Client: The target is a bacterial DUF2255 family protein, possibly a single domain of it.

Target sequence: MAVGSRVVKERWSRMKAKRRFPKDVVTAIRDGRILGIRAGTKPHRIIGIWAVVVENRVFVRSWSLKQRSWYRAFLEEPRGIIVVDGRETSTPAGLPRRGPRIPVRAVFTRSERLKTAVDRAYGQKYNTPGSLHFVRGFARKKRRDTTTELVPGEQTAGGRSRRQWAVNSKDEGGRMKDD

Starting minibinder, 74 residues: MSLGDMTYEEFVAYALERVGTNPKVLQDEDLRLAARTLYEQAKYDKDPREFEEIAKAIMEALKIMKDVLDRMEE

The predicted pose of the binder on its target:
């Protein structure tokens, strides 16, 4: 067993945890209306949320403050997945279409400067009368304080993370054959 | 029938009646998408109190949109 190699790989992963999304991923999030997200490790379905880009970084806020919110899930487990659909693939139902699942890590921002910039970005992106109630609500302290940056997880290339997850799952077993 | 038992389409009809408006308020794509995603999330979570809070938020957004459309028609 390669115990020393595993420990070294974990240390390298920690050192490389802060990376940037590819430019095309950032552009797709900036231009898209709804971002698909799955926070934590529980078998939740992917949900659609609003997302904004500030300084080429991706930020989200939670409307729900309840225990089952994605925000609270990230507080317990900062790893998750996003799904970035192209502009033409968004559905009227607001759910992202099938696309590459990109591993992410949640980083909770306490920077007042960034939170203020995120306030502005929501108002600029979601700038219709029908958006007003939600934009105002996101700017109120309790929701504003849920400001979460999403950064790339262990892997930065879209789609390739899924292949590595599948391989690791097979090696570690525990896969259901039915359904 | 409780709000949690409604389909999204049934909820929209209920909300429009309660607000006293019509489907034109849903021409706003961001409102329509936010309402759909929040409603479906609340229904999946099966929490009646969260569902009531999200339904209230959606109806408040519809009221704002109604007021805007009414003023534009003046």
């Amino acid at each position: 067993m390669a115990v020393g190699s595993r420990v070294v790989k974990e240390r390298w992963s920690r050192m490389k945890a802060k990376r940037r999304f590819p430019k095309d991923v950032v552009t797709a999030i900036r231009d898209g209306r709804i971002l698909g997200i799955r926070a934590g490790t529980k078998p939740h379905r992917i949900i659609g949320i609003w997302a904004v880009v500030v300084e080429n970084r991706v930020f989200v806020r939670s409307w729900s403050l309840k225990q089952r919110s994605w925000y609270r899930a990230f507080l317990e487990e900062p790893r998750g997945i996003i799904v970035v659909d192209g502009r033409e693939t968004s559905t009227p139902a607001g759910l992202p279409r099938r696309g590459p699942r990109i591993p992410v890590r949640a980083v909770f921002t306490r920077s007042e400067r960034l939170k203020t910039a995120v306030d502005r970005a929501y108002g600029q992106k979601y700038n219709t009368p029908g958006s007003l109630h939600f934009v105002r609500g996101f700017a109120r302290k309790k929701r504003r304080d849920t400001t979460t940056e999403l950064v790339p997880g262990e892997q930065t290339a879209g789609g390739r993370s899924r292949r590595q997850w599948a391989v690791n799952s097979k090696d570690e077993g525990g896969r259901m054959k039915d359904d | 029938m409780s709000l949690g038992d409604m389909t999204y389409e049934e909820f929209v009809a209920y909300a429009l009646e309660r607000v006293g408006t019509n489907p034109k308020v849903l021409q706003d794509e961001d409102l329509r998408l936010a309402a759909r995603t929040l409603y479906e999330q609340a229904k999946y979570d099966k929490d009646p109190r969260e569902f009531e809070e999200i339904a209230k938020a959606i109806m408040e957004a519809l009221k704002i949109m109604k007021d805007v459309l009414d003023r534009m028609e003046e």

Where is the binding site?

Consultant: It spans a target strand around G48, loops bearing R33, R45, W50, W63 and T128, and a helical stretch from P129 to F134. The binder meets it with helices 3 and 4 and the loop before helix 3. All structures and binding effects discussed here are inferred by computation, not measured.

Client: With the starting design as the current lead, what does the mutation R36F do?

Consultant: Predicted binding is greatly reduced. In helix 3, R36 rests against target A93, whereas F36 meets target W50, G130, S131 and F134 in a different binding orientation. The new ring may favor that aromatic patch at the expense of the original arrangement.

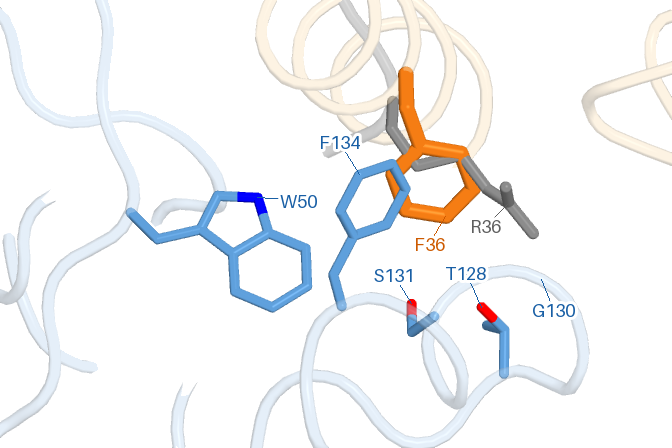
R36F, with the old binder laid onto the new pose, shows the old side chain in gray, the new in orange, and target residues including W50 and F134 in blue. Each close-up shows one of several predicted models, with close polar atoms joined by dashes; only those that persist from model to model count as bonds in the text.

Client: What about D30V with E53Y?

Consultant: That step brings a large predicted loss. D30 in helix 3 forms a salt bridge with target R33 and touches target Y126, while E53 in helix 4 only grazes target K66. The variant cannot be placed reliably. Losing the bridge is a plausible cause, though neither mutation is isolated.

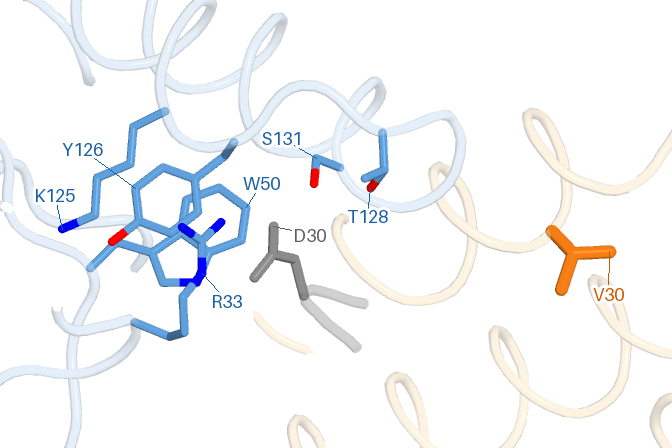
D30V, laid onto the earlier pose, near target R33, W50 and Y126.

Client: And L31Y with D45N?

Consultant: The pair is predicted to bind worse. Both helix 3 positions keep their partners: target G130 and F134 for residue 31, target R68 for residue 45. The contacts leave the loss unexplained, although tyrosine adds bulk and asparagine removes a negative charge beside an arginine.

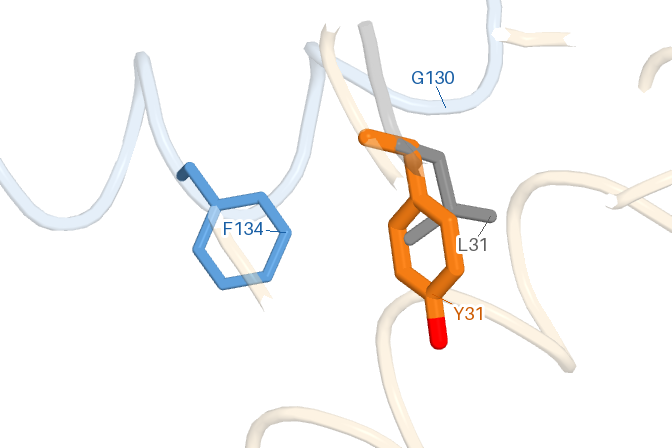
L31Y beside target G130 and F134.

Client: How does L31M with Q41M fare?

Consultant: It is expected to reduce affinity. M31 still lies against target G130 and F134. Farther along helix 3, residue 41 goes from brushing target R45 and I47 to brushing I47 and W70. Binder D30 gains a backbone hydrogen bond with target W50, and binder E53 a salt bridge with target K142, so the contacts offer no clear cause.

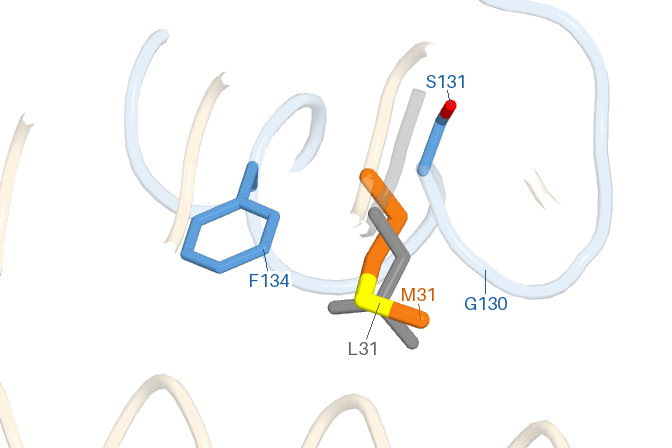
L31M beside target G130, S131 and F134.

Client: What happens with D28I?

Consultant: Predicted binding falls sharply. D28, in the loop before helix 3, hydrogen-bonds to target T128 and the backbone of target G130, near the start of a helix. Aspartate suits the exposed backbone amides typical of such places. Isoleucine's side chain cannot hydrogen-bond, which may be why no dependable pose emerges.

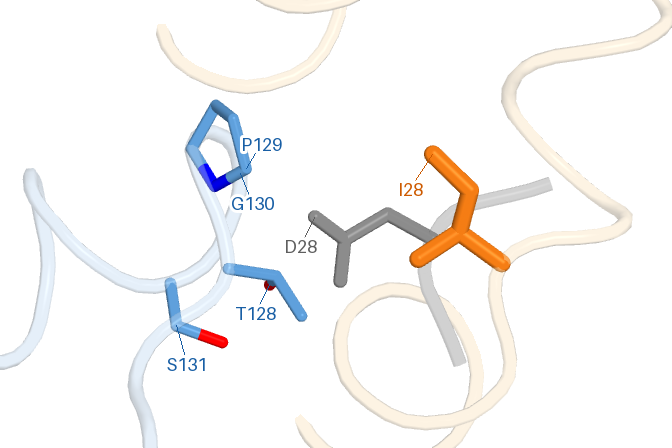
D28I with target T128, P129, G130 and S131.

Client: And T37I?

Consultant: Predicted binding is essentially unchanged. This helix 3 residue keeps its contact with target G48 and, as isoleucine, also reaches target I34. The greasier side chain seems tolerated, but it is not carried forward.

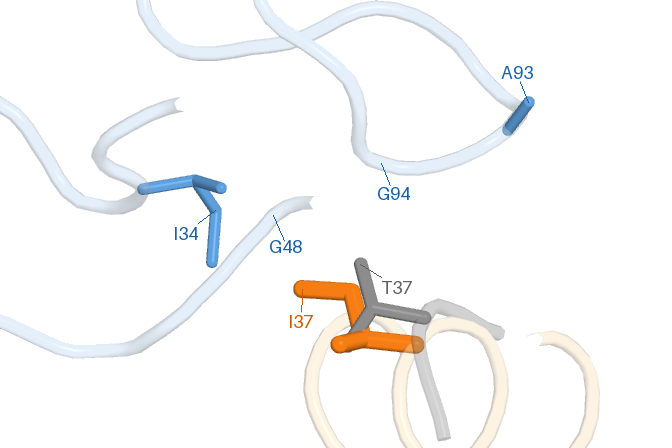
T37I among target I34, G48, A93 and G94.

Client: What comes of D28Q with D47W?

Consultant: A much weaker interaction is predicted, with no trustworthy placement of the binder. Loop residue D47 has no steady target contact to lose, so suspicion falls on glutamine, which is neutral and perhaps too long to reproduce D28's hydrogen bonds. The tryptophan could also contribute.

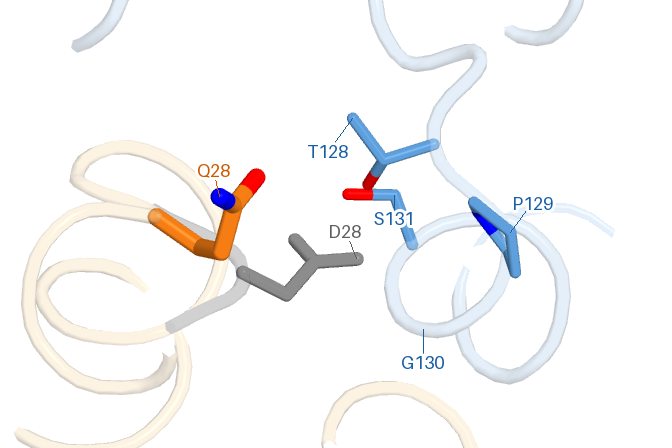
D28Q near target T128, G130 and S131.

Client: How about L33D?

Consultant: Expected affinity stays about level. Residue 33 in helix 3 still touches target I34 and adds a salt bridge to target R87, while binder I64 loses contact with target H133. These changes may offset each other. The starting design remains the current lead.

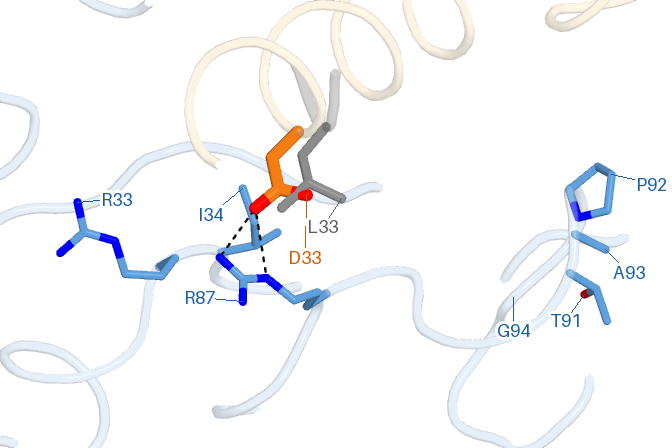
L33D among target R33, I34 and R87.

Client: What does L38A do?

Consultant: It gives a predicted loss. From helix 3, L38 nestles against target W63 and F134, while alanine holds no steady contact. Binder I58 picks up target F134, and binder E50 loses its hydrogen bond to target S64. Those aromatic rings probably need more nonpolar bulk than alanine offers.

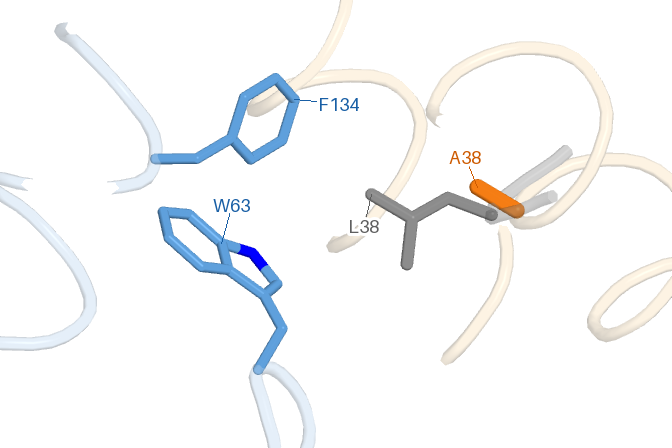
L38A with target W63 and F134.

Client: And A57G with I64K?

Consultant: This step is predicted to bind far worse. In helix 4, A57 sits against target W63 and I64 against target H133. G57 merely skims that histidine, K64 lies near positively charged target R136, and binder D28 loses its bond to the target G130 backbone. Charge repulsion and glycine's tendency to loosen helices may both matter.

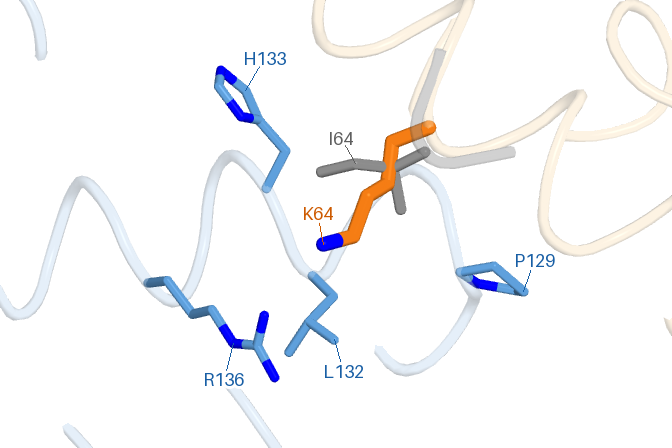
I64K near target P129, H133 and R136.

Client: What about Y44H?

Consultant: Predicted binding is improved. Late in helix 3, binder residue 44 leans on target R45 with either ring. Elsewhere, binder E50 settles against target S64 and binder E53 gains a salt bridge to target K142. The smaller ring may let the helices seat differently. Y44H is carried forward in the current lead.

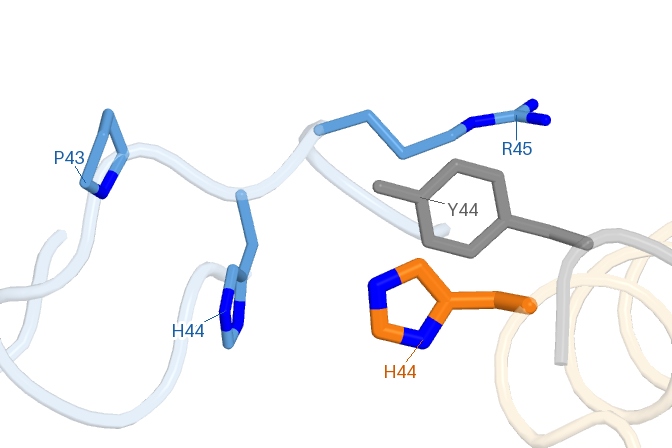
Binder Y44H beside the target's P43, H44 and R45.

Client: On that background, how does D28T do?

Consultant: It is expected to reduce affinity greatly. T28 touches target T128 but lacks aspartate's hydrogen bonds to target T128 and G130, and binder A34 leaves target F134. New contacts elsewhere, including a salt bridge from binder D47 to target K66, apparently cannot compensate. Being small and polar seems insufficient here.

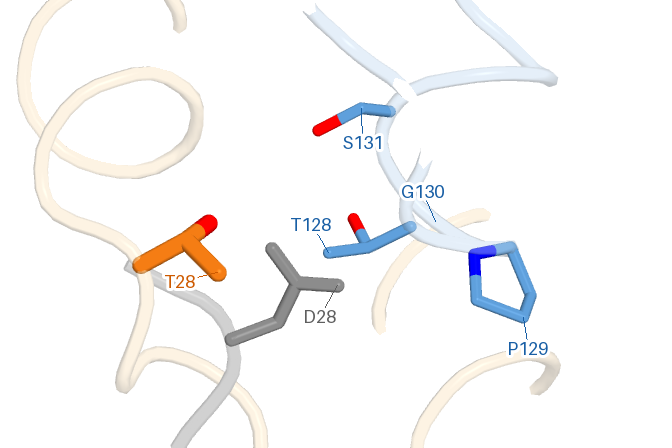
D28T alongside target T128, P129 and G130.

Client: And L33E with D45N?

Consultant: The predicted loss is large. In the current lead, L33 contacts target R33 and I34, and D45 contacts target R68; the variant finds no convincing pose. The earlier tolerance of aspartate at 33 and the earlier loss involving D45N cast suspicion on the asparagine, but it never appears alone.

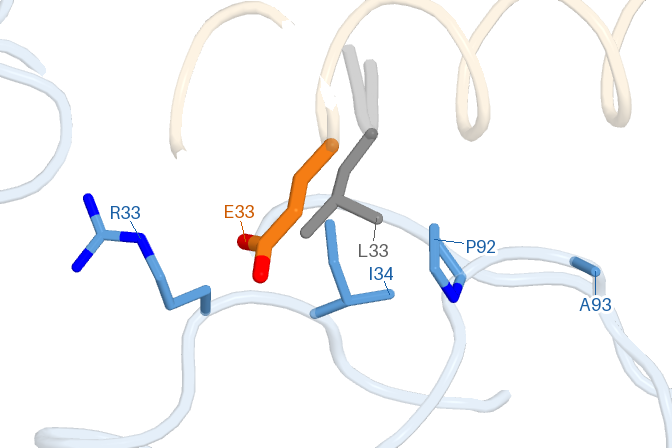
L33E among target R33, I34, P92 and A93.

Client: What follows from K46G?

Consultant: Modelled binding is much reduced. K46, in the loop after helix 3, only brushes target R68. With glycine, the binder shifts and residue 46 makes a backbone hydrogen bond to target W50. So faint an original contact suggests that the cause lies in loop shape or flexibility.

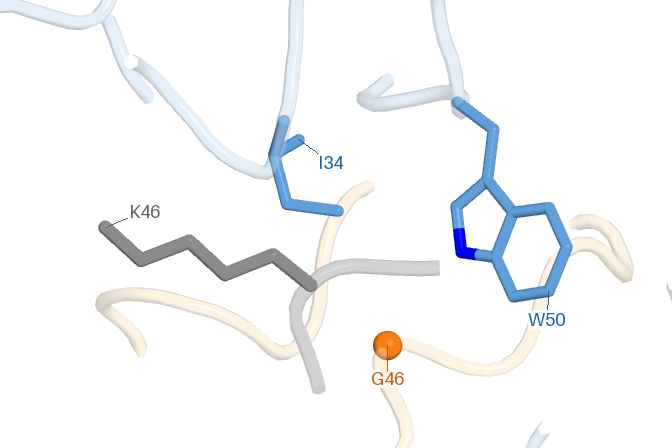
K46G, with the old binder laid onto the new pose, near target I34 and W50.

Client: How about N22D with I58V?

Consultant: Together they are expected to enhance affinity, and both join Y44H in the current lead. Their own contacts do not explain it: loop residue 22 has no steady target partner, and residue 58 in helix 4 just grazes target F134, before and after. Elsewhere, binder Q41 gains a hydrogen bond to the target G48 backbone and binder H44 reaches target I47, while binder E50 and E53 lose target K66 and K142, respectively. A subtle reseating is possible, but neither mutation can take sole credit.

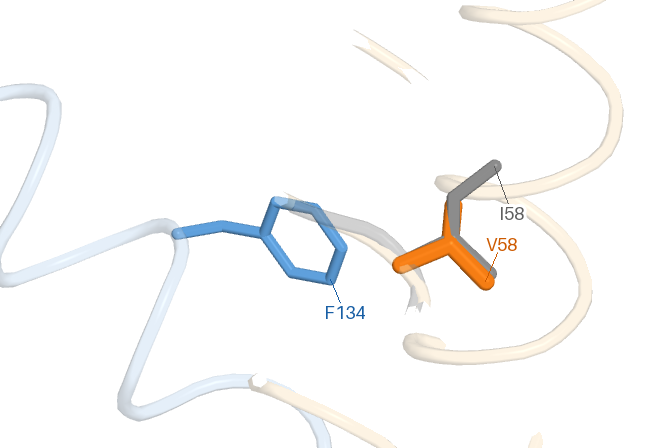
I58V beside target F134.

Client: And D30Q?

Consultant: Predicted binding drops steeply, so the mutation is not kept. D30 pairs with target R33 and lies against target Y126, whereas the glutamine variant has no reliable placement. Glutamine is polar but uncharged, which suggests that the negative charge matters, consistent with the step containing D30V.

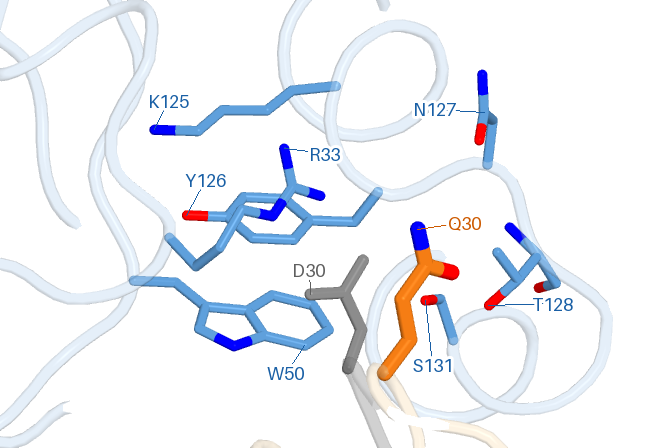
D30Q, laid onto the earlier pose, near target R33, W50 and Y126.

Client: Which design comes out best overall?

Consultant: The one carrying N22D, Y44H and I58V. It is predicted to bind far better than the starting design, and its interface is modelled with confidence.

Final sequence: MSLGDMTYEEFVAYALERVGTDPKVLQDEDLRLAARTLYEQAKHDKDPREFEEIAKAVMEALKIMKDVLDRMEE

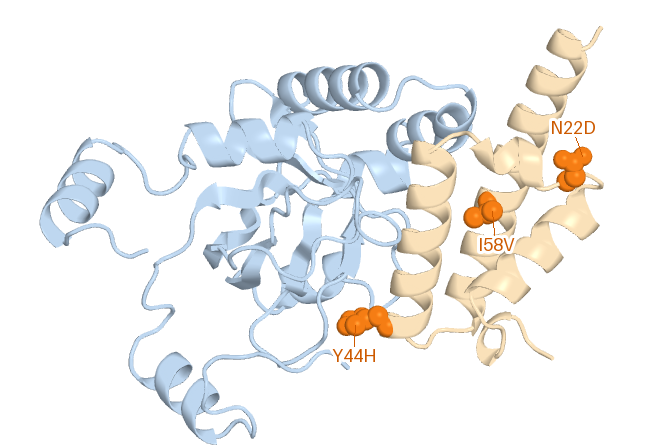
The whole final complex, with the target pale blue, the binder pale orange, and the side chains changed by N22D, Y44H and I58V as orange spheres.

Client: So what does this target want from a binder?

Consultant: The predictions most clearly favor aspartates at binder positions 28 and 30, the first hydrogen-bonding to target T128 and G130, the second pairing with target R33. They also favor nonpolar cover for target W63 and F134, with leucine preferred over alanine at binder position 38 and small side chains at binder A34, A57 and A61 fitting alongside. Keeping binder L31, D45, A57 and I64 looks prudent, though that evidence comes from paired mutations.

Near the target's strand, histidine is favored over tyrosine at binder position 44, and D22 with V58 is favored as a pair. Binder positions 33 and 37 allow some variation, accepting aspartate and isoleucine, respectively. The predictions argue against replacing binder D28 or D30 with neutral residues, putting phenylalanine at 36 or glycine at 46, and, more tentatively, placing a positive charge beside target R136.